The binder covers a mostly helical face of a coiled coil domain-containing protein from Planctomycetales, where leucine, valine and alanine side chains lie among charged and polar ones, many of them acidic. The binder itself is a 65-residue minibinder with three helices.

Target sequence: MSDSNQPEQKKDMLAQLISSLKQERDEIALKIHLGKEDLKDEWEKLEARWNQLNDDYEPAKKAAAETADDVWQALKLVGDELKSGFQKIRKSL

Starting binder sequence: SDAEEARLLREMRDLFVRLKSKYARRRRSPGGEGIRVALRIVAGSLEETSDPELAREARRVYRAL

Here is the predicted structure of the unmutated complex.
């Protein structure tokens, strides 16, 4: 296991994070009509934030060649917060 | 958990402050676009935070980018 490919490893980790978020978003979207009204409001905010992150991902990949650590930190922190929010929604059905 | 959510918010706020300063210094330098994109990503997430001063500043910065 070599750490000489850290930029490539971060790229792979980001792609896996984005893919996992998309999958979880899609699963919740199928089920959210069954939730309470207050879940709908929280879900709409989280979905909008996911859409914005997904839209920023392609320019983030291009920018990562120049300032990878800053972009990586931002994507990871926002992605982790989205994942926490999705998990909270999922537990509430 | 509440503790994990609080930690993530603290880290995002810290990164937001650092990126604002870094962008102000380096926006016209190589790597400035990456700093702008990172700042936009964090600011967008903070617009919905429960801290109204932070949310207002994040919204202001997001709109300026």
């Amino acid at each position: 296991m070599s750490d000489s490919n850290q930029p490539e490893q971060k790229k792979d980790m980001l792609a896996q994070l984005i893919s996992s978020l998309k999958q979880e978003r899609d699963e919740i979207a199928l089920k959210i009509h069954l939730g309470k009204e207050d879940l709908k409001d929280e879900w709409e905010k989280l979905e909008a934030r996911w859409n914005q992150l997904n839209d920023d991902y392609e320019p983030a990949k291009k920018a990562a060649a120049e300032t990878a650590d800053d972009v990586w930190q931002a994507l990871k922190l926002v992605g982790d917060e989205l994942k926490s929010g999705f998990q909270k929604i999922r537990k509430s059905l | 958990s509440d503790a994990e959510e609080a930690r993530l918010l603290r880290e995002m706020r810290d990164l937001f402050v650092r990126l604002k300063s870094k962008y102000a210094r380096r926006r016209r330098s190589p790597g400035g676009e990456g700093i702008r994109v990172a700042l936009r990503i964090v600011a967008g997430s903070l617009e919905e935070t429960s801290d109204p001063e932070l949310a207002r500043e994040a919204r202001r910065v997001y709109r300026a980018l």

Every structure and effect described here comes from computational prediction, not measurement. Each mutant is compared with the parent sequence, meaning the best design up to that point.

## Mutant 1: M12K

Q: Met12, in binder helix 1, rests against target Leu77, Val78 and Glu81. What happens to binding when the binder carries M12K?

A: Binding probably stays level, and the parent sequence is kept. Lys12 forms a salt bridge with target Glu81 but sits near the like-charged target Arg49, while binder Ser45 loses its hydrogen bond to Glu81. These effects may cancel.

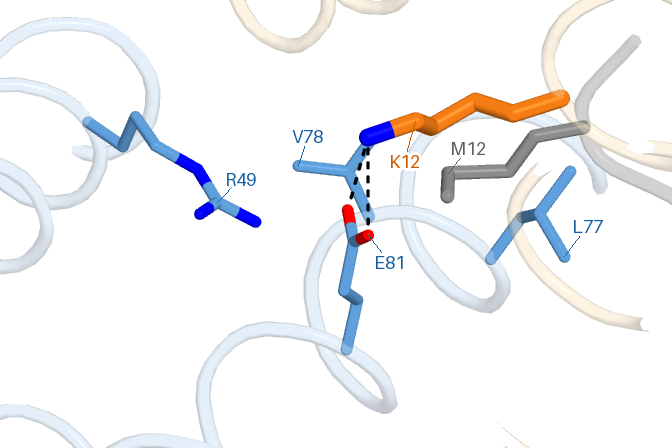
M12K beside target Arg49, Leu77, Val78 and Glu81, with the old side chain gray, the new one orange and target residues blue. Only one of the repeated predictions is pictured each time, with dashes for its possible hydrogen bonds; the text follows the consensus of the predictions, so the two can differ.

## Mutant 2: V42I

Q: Val42, in binder helix 2, contacts target Ala74. Predict the effect of V42I on complex formation.

A: Complex formation is predicted to be essentially unaffected, so V42I is not adopted. Ile42 only grazes target Ala74 and Val78, and binder Ser45 loses its hydrogen bond to target Glu81. The extra carbon seems to add no useful packing.

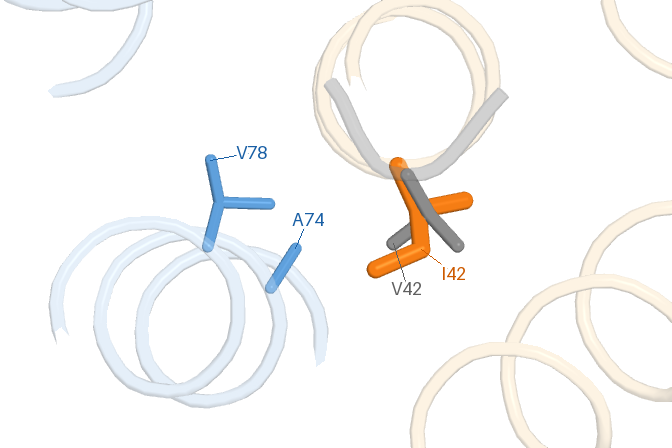
V42I with target Ala74 and Val78.

## Mutant 3: G34I

Q: Gly34, in binder helix 2, just brushes target Ala63, Thr67 and Val71. Is G34I likely to gain or lose affinity?

A: It is likely to lose affinity. Ile34 settles against target Ala63, but binder Lys22 stops packing against target Asp70. A branched side chain may crowd a spot where glycine allows a close approach.

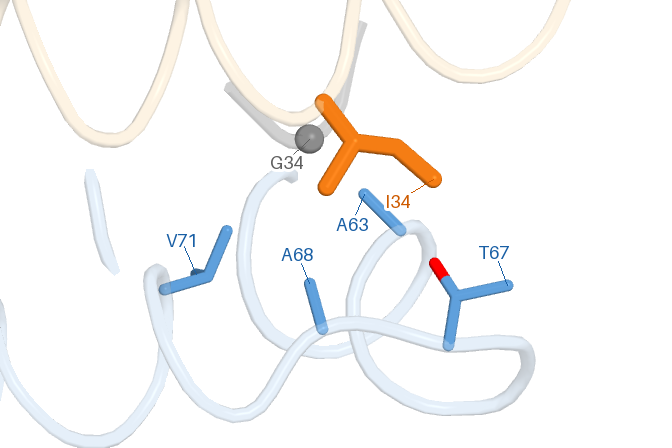
G34I with target Ala63, Thr67, Ala68 and Val71.

## Mutant 4: A38M

Q: Ala38, in binder helix 2, sits against target Asp70 and Val71. Would swapping the parent sequence for A38M improve the binder?

A: No, a setback is predicted. Met38 reaches the same residues, but packing is lost between binder Lys22 and target Asp70, and between binder Ile41 and target Ala74. The longer side chain probably props the surfaces apart.

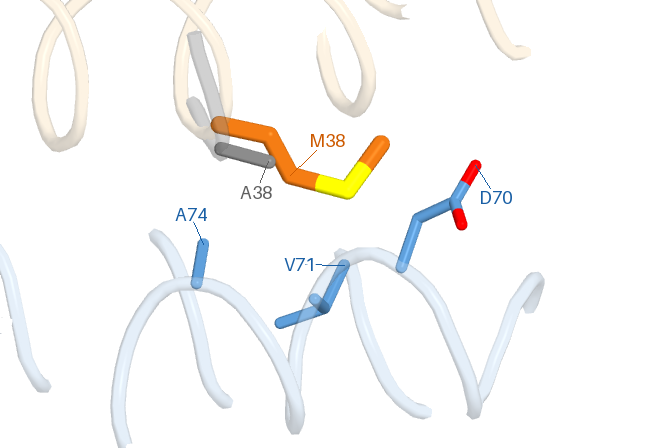
A38M with target Asp70, Val71 and Ala74.

## Mutant 5: M12K/G34I/E48D

Q: Binder Met12 contacts target Leu77, Val78 and Glu81, Gly34 skims the patch around target Ala63, and Glu48 in helix 2 leans on target Arg49. What is the verdict on M12K/G34I/E48D?

A: It is predicted to be detrimental. Lys12 and Asp48 form salt bridges with target Glu81 and Arg49 respectively, and Ile34 presses on target Ala63 and Thr67. G34I, unfavourable alone, is a plausible cause, though the others may contribute.

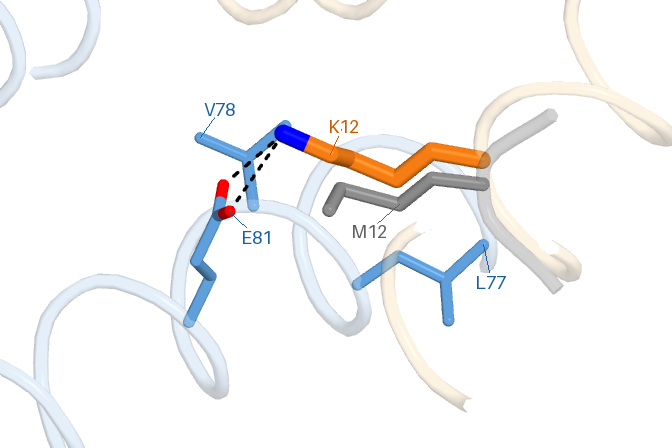
The M12K site with target Leu77, Val78 and Glu81.

## Mutant 6: Y62K

Q: Tyr62, in binder helix 3, lies against target Gln52 and hydrogen-bonds to it. What happens to binding with Y62K?

A: Binding probably stays level, and the parent sequence stands. Lys62 finds no lasting partner on the target, which suggests that the tyrosine's contacts contribute little.

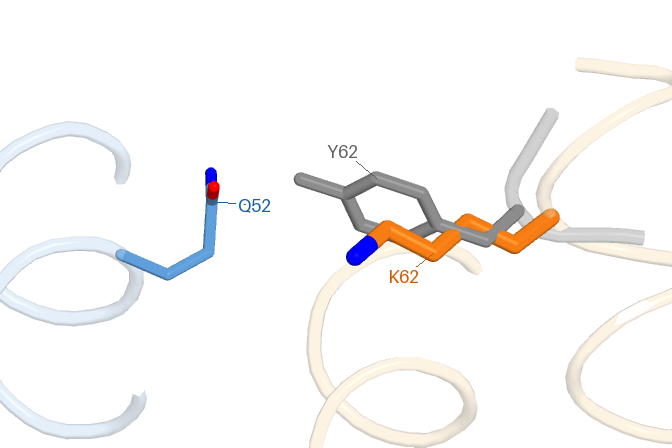
Y62K with target Gln52.

## Mutant 7: V37L

Q: Val37, in binder helix 2, touches target Ala60. Predict the effect of V37L on complex formation.

A: Complex formation is predicted to be favoured, and V37L enters the parent sequence. Leu37 spreads across target Asp56, Pro59 and Ala60. Its longer reach probably fills space that valine leaves open, outweighing a lost contact between binder Met12 and target Val78.

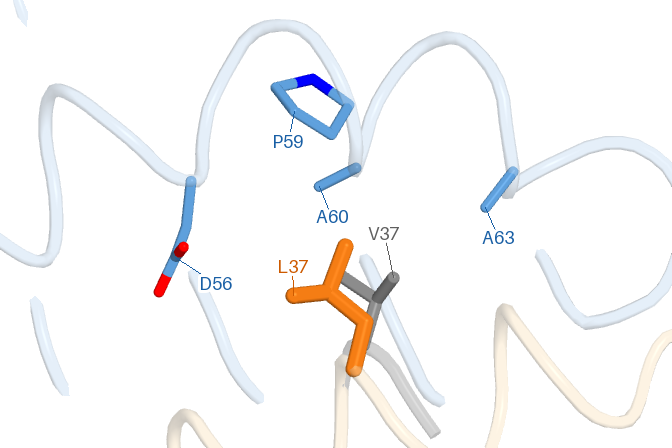
V37L with target Asp56, Pro59, Ala60 and Ala63.

## Mutant 8: L8I

Q: Leu8, in binder helix 1, rests on target Asp80. Assess whether L8I is likely to gain or lose affinity.

A: Likely neither; affinity probably holds, and Leu8 stays. Ile8 contacts target Asp80 and Glu81, and binder Arg7 gains a salt bridge to Asp80. However, binder Glu4 nears that same acid, and binder Leu37 loses target Asp56 and Ala60, perhaps offsetting the gains.

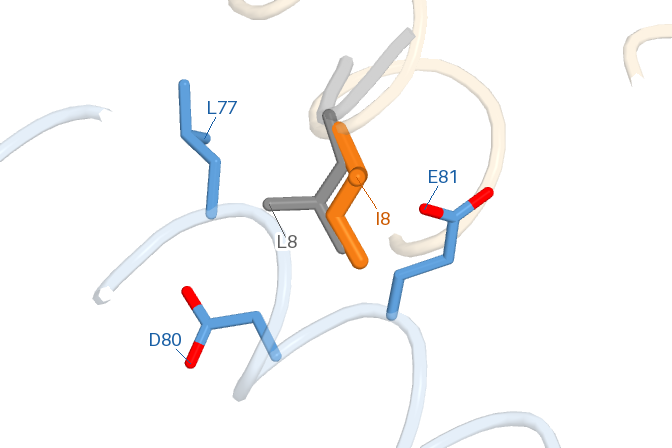
L8I with target Leu77, Asp80 and Glu81.

## Mutant 9: E5A/I35H/L37D

Q: Glu5, in binder helix 1, hydrogen-bonds to target Ser84 and pairs with target Lys88. In helix 2, Ile35 contacts target Thr67, and Leu37 covers target Asp56, Pro59 and Ala60. Would E5A/I35H/L37D improve on the parent sequence?

A: No, a large setback is predicted. The binder docks differently, with Ala5 grazing target Leu39, Ser92 and Leu93, His35 against target Pro59, and Asp37 lacking a stable partner. Placing an acid near target Asp56 may contribute, but the mutations cannot be separated.

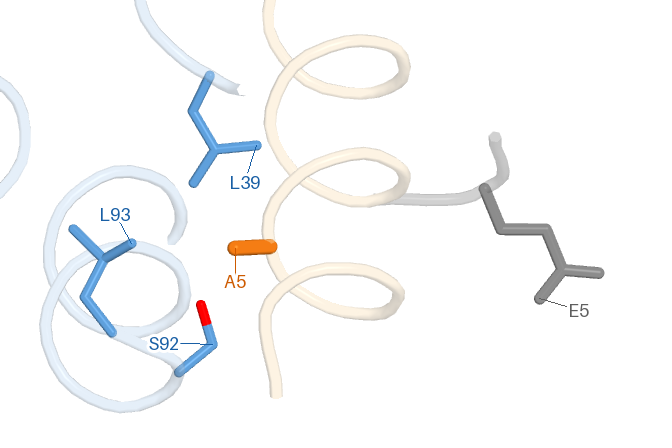
E5A with target Leu39, Ser92 and Leu93, the old binder overlaid on the new pose.

## Mutant 10: M12L/I41V/V42I

Q: Binder Met12 touches target Leu77 and Glu81. In helix 2, Ile41 nestles among target Asp56, Ala74, Leu75 and Val78, and Val42 meets target Ala74. What is the verdict on M12L/I41V/V42I?

A: It is predicted to be strongly detrimental. Leu12 keeps only target Leu77, Val41 keeps only target Leu75 and Val78, and Ile42 scarcely reaches Val78. Thinner packing across this hydrophobic patch is the likely reason, with no single mutation shown to be responsible.

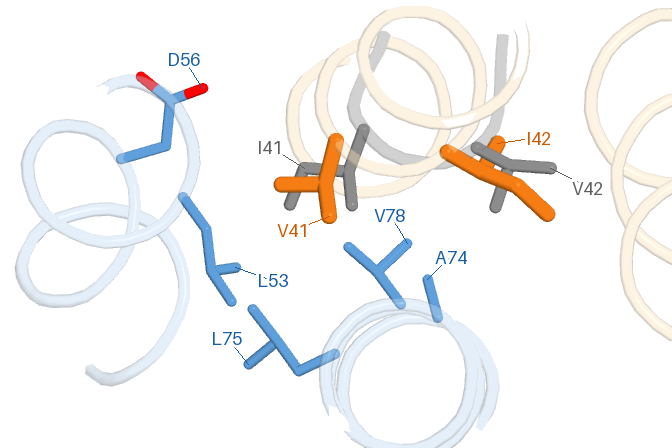
I41V/V42I with target Asp56, Ala74, Leu75 and Val78.

## Mutant 11: E48D

Q: Binder Glu48 lies against target Arg49. What happens to binding with E48D alone?

A: Binding probably stays level, and Glu48 is retained. The shorter Asp48 makes only glancing contact with target Lys45 and Arg49. Close packing here seems dispensable, at least while the negative charge remains.

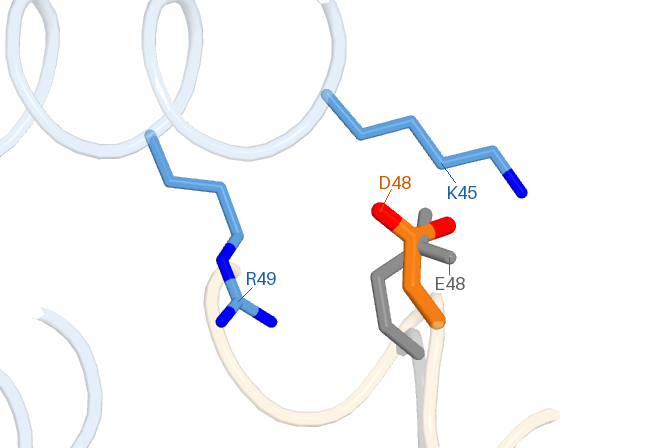
E48D with target Lys45 and Arg49.

## Mutant 12: A38R

Q: Binder Ala38 tucks against target Asp70 and Val71. Predict the effect of A38R on complex formation.

A: Complex formation is predicted to be strongly disfavoured. The binder cannot be placed reliably, so its new contacts are unknown. Arginine could in principle pair with target Asp70 but, like methionine, is probably too large for this site.

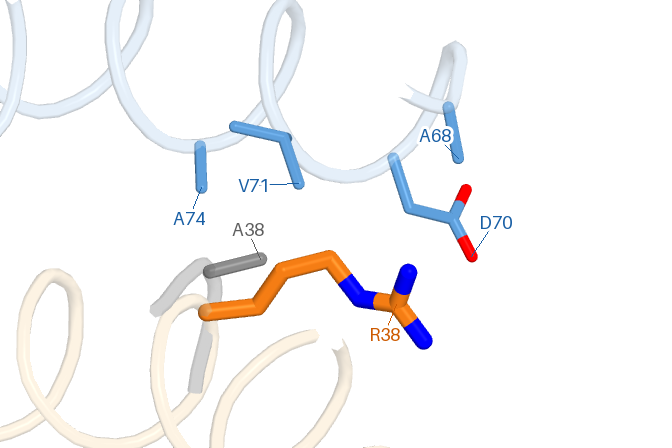
A38R with target Ala68, Asp70, Val71 and Ala74.

## Mutant 13: E5N/P30Y/A38N

Q: Binder Glu5 engages target Ser84 and Lys88, loop residue Pro30 brushes target Glu66, and Ala38 meets target Asp70 and Val71. Is E5N/P30Y/A38N likely to gain or lose affinity?

A: It is likely to lose a great deal. No dependable bound arrangement emerges, so contacts cannot explain the result. Enlarging Ala38 fits the earlier losses at that position, but the other mutations may also matter.

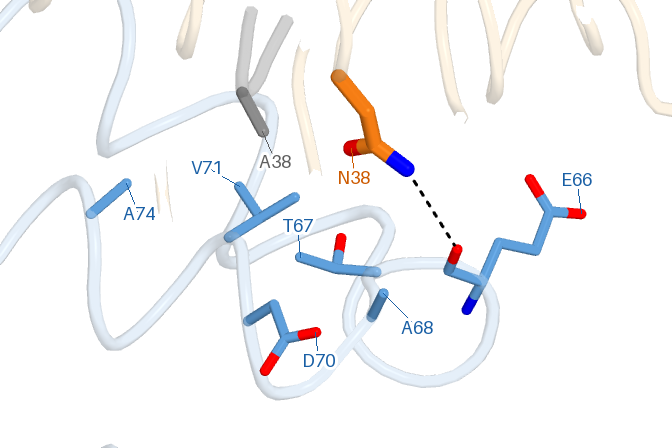
The A38N site with target Glu66, Thr67, Asp70 and Val71.

## Mutant 14: L8F/M12K/Y62R

Q: In the parent sequence, Leu8 contacts target Asp80, Met12 contacts target Leu77 and Glu81, and Tyr62 now only skims target Gln52. Would switching to L8F/M12K/Y62R improve the binder?

A: Yes, a large improvement is predicted, and all three mutations are carried forward. Phe8 lies across target Leu77, Asp80, Glu81 and Ser84. Lys12 rests on target Leu77 and forms a salt bridge with Glu81, while Arg62 has no consistent partner. Binder Glu4 also gains a hydrogen bond to target Ser84, and binder Glu48 a salt bridge to target Arg49. The broad aromatic ring is an appealing explanation, since M12K alone is level in an earlier parent, but no mutant isolates L8F.

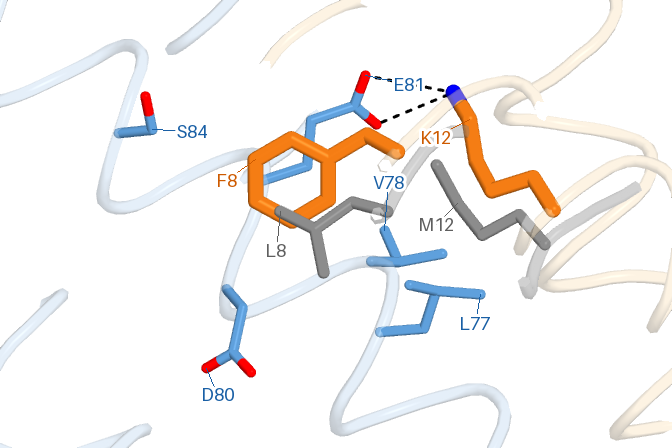
L8F/M12K with target Leu77, Val78, Asp80, Glu81 and Ser84.

## Mutant 15: F8H/P30R/L37I

Q: Binder Phe8 covers target Leu77, Asp80, Glu81 and Ser84, Pro30 grazes target Glu66, and Leu37 now contacts target Pro59, Ala60 and Val71. What happens to binding with F8H/P30R/L37I?

A: Binding probably deteriorates sharply. His8 loses target Asp80 and Ser84, Ile37 loses target Val71, and Arg30 still hardly reaches target Glu66. Reduced coverage by both helices at once may explain the drop.

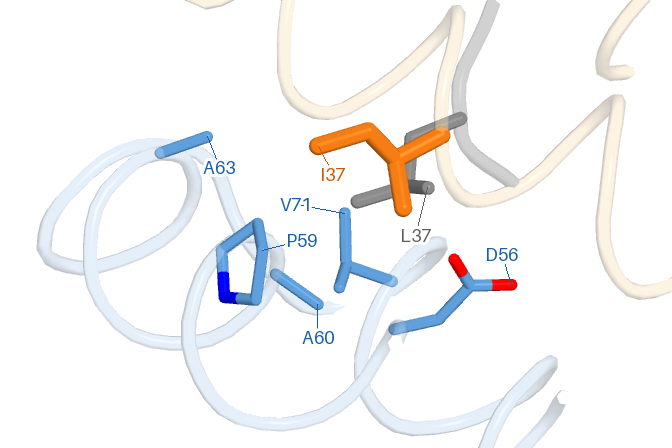
The L37I site with target Pro59, Ala60, Ala63 and Val71.

## Mutant 16: F8Y/K22P/I35A

Q: Binder Phe8 spans target Leu77, Asp80, Glu81 and Ser84, Lys22 in helix 1 forms a salt bridge with target Asp70, and Ile35 rests on target Thr67. Predict the effect of F8Y/K22P/I35A on complex formation.

A: Complex formation is predicted to be disfavoured. Tyr8 retains only target Asp80 and Glu81, Pro22 makes no stable contact, and Ala35 merely brushes target Thr67. Any of these losses could matter, and proline may also distort helix 1.

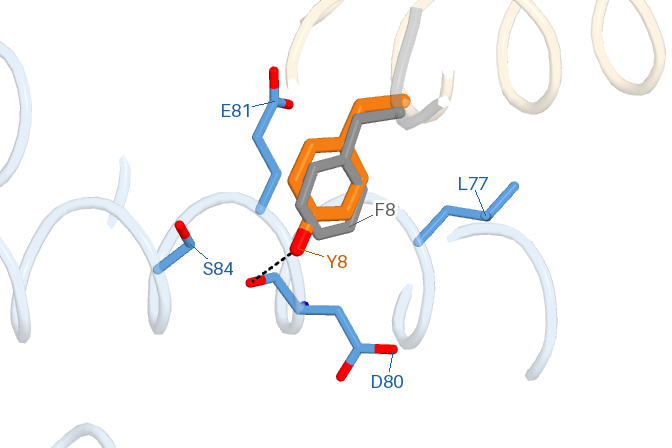
The F8Y site with target Leu77, Asp80, Glu81 and Ser84.

## Mutant 17: F8D/I41P/S45T

Q: Binder Phe8 covers the patch around target Asp80, Ile41 contacts target Asp56, Ala74, Leu75 and Val78, and Ser45 in helix 2 touches target Val78 and hydrogen-bonds to target Glu81. Is F8D/I41P/S45T likely to gain or lose affinity?

A: It is likely to lose heavily. The binder's placement is too uncertain to show contacts. On chemical grounds, Asp8 could repel target Asp80 and Glu81, while Pro41 could both remove packing and disrupt helix 2.

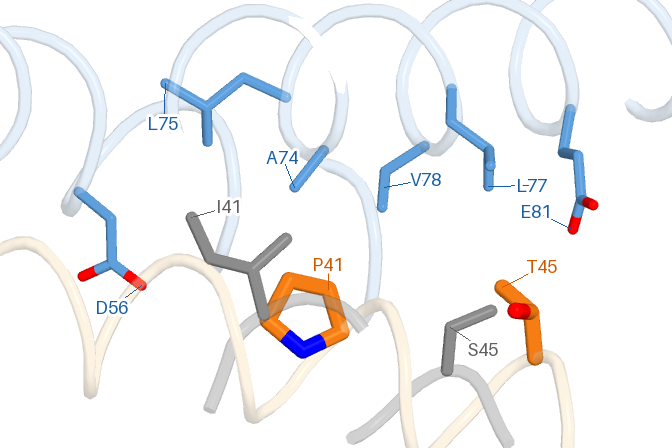
I41P/S45T with target Asp56, Ala74, Leu75, Val78 and Glu81.

## Mutant 18: E5M

Q: Binder Glu5 forms a salt bridge with target Lys88. Would E5M improve on the parent sequence?

A: No, the change is predicted to be lateral, and Glu5 stays. Met5 only grazes target Lys88. The lost salt bridge seems to be worth little, as is common at an interface's edge.

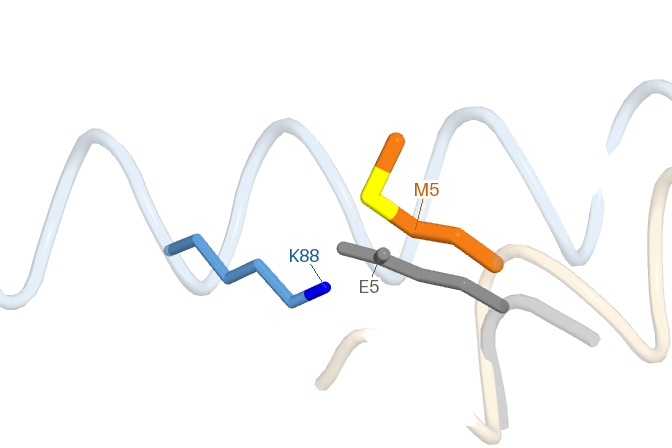
E5M with target Lys88.

## What the predictions favour

The best design is mutant 14, which carries L8F/M12K/V37L/Y62R relative to the start. It is predicted to bind far better than the starting binder, with a confidently modelled interface.

Final binder sequence: SDAEEARFLREKRDLFVRLKSKYARRRRSPGGEGIRLALRIVAGSLEETSDPELAREARRVRRAL

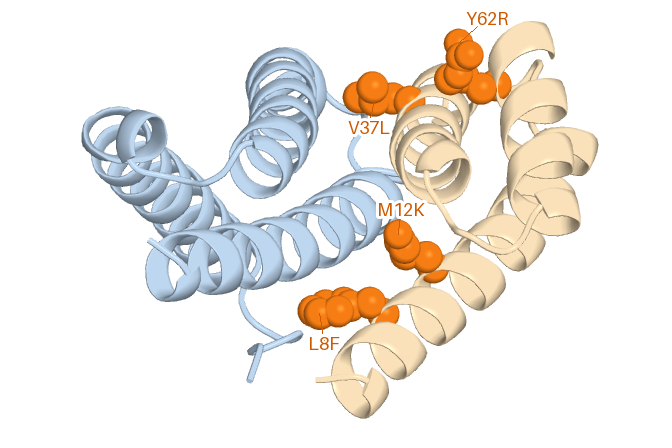
The final complex, with the target pale blue, the binder pale orange and side chains that differ from the start as orange spheres.

The predictions favour close hydrophobic packing from binder helix 2. Leucine at position 37 reaches target Pro59 and Ala60, and is the only gain traced to a single mutation. Binder Ile41 sits centrally on target Ala74, Leu75 and Val78, and both combinations that replace it fare much worse. Binder Gly34 and Ala38 appear to need to stay small.

On helix 1, the favoured combination lays Phe8 across target Leu77, Asp80, Glu81 and Ser84, with Lys12 paired to target Glu81 and Lys22 to target Asp70. Binder positions 5, 48 and 62 tolerate the single mutations tried, suggesting that their polar contacts matter less. The predictions argue against bulk at binder positions 34 and 38. Less certainly, because these changes appear only in combinations, they also argue against acids at 8 or 37, a shorter side chain at 41, and proline within the contacting helices.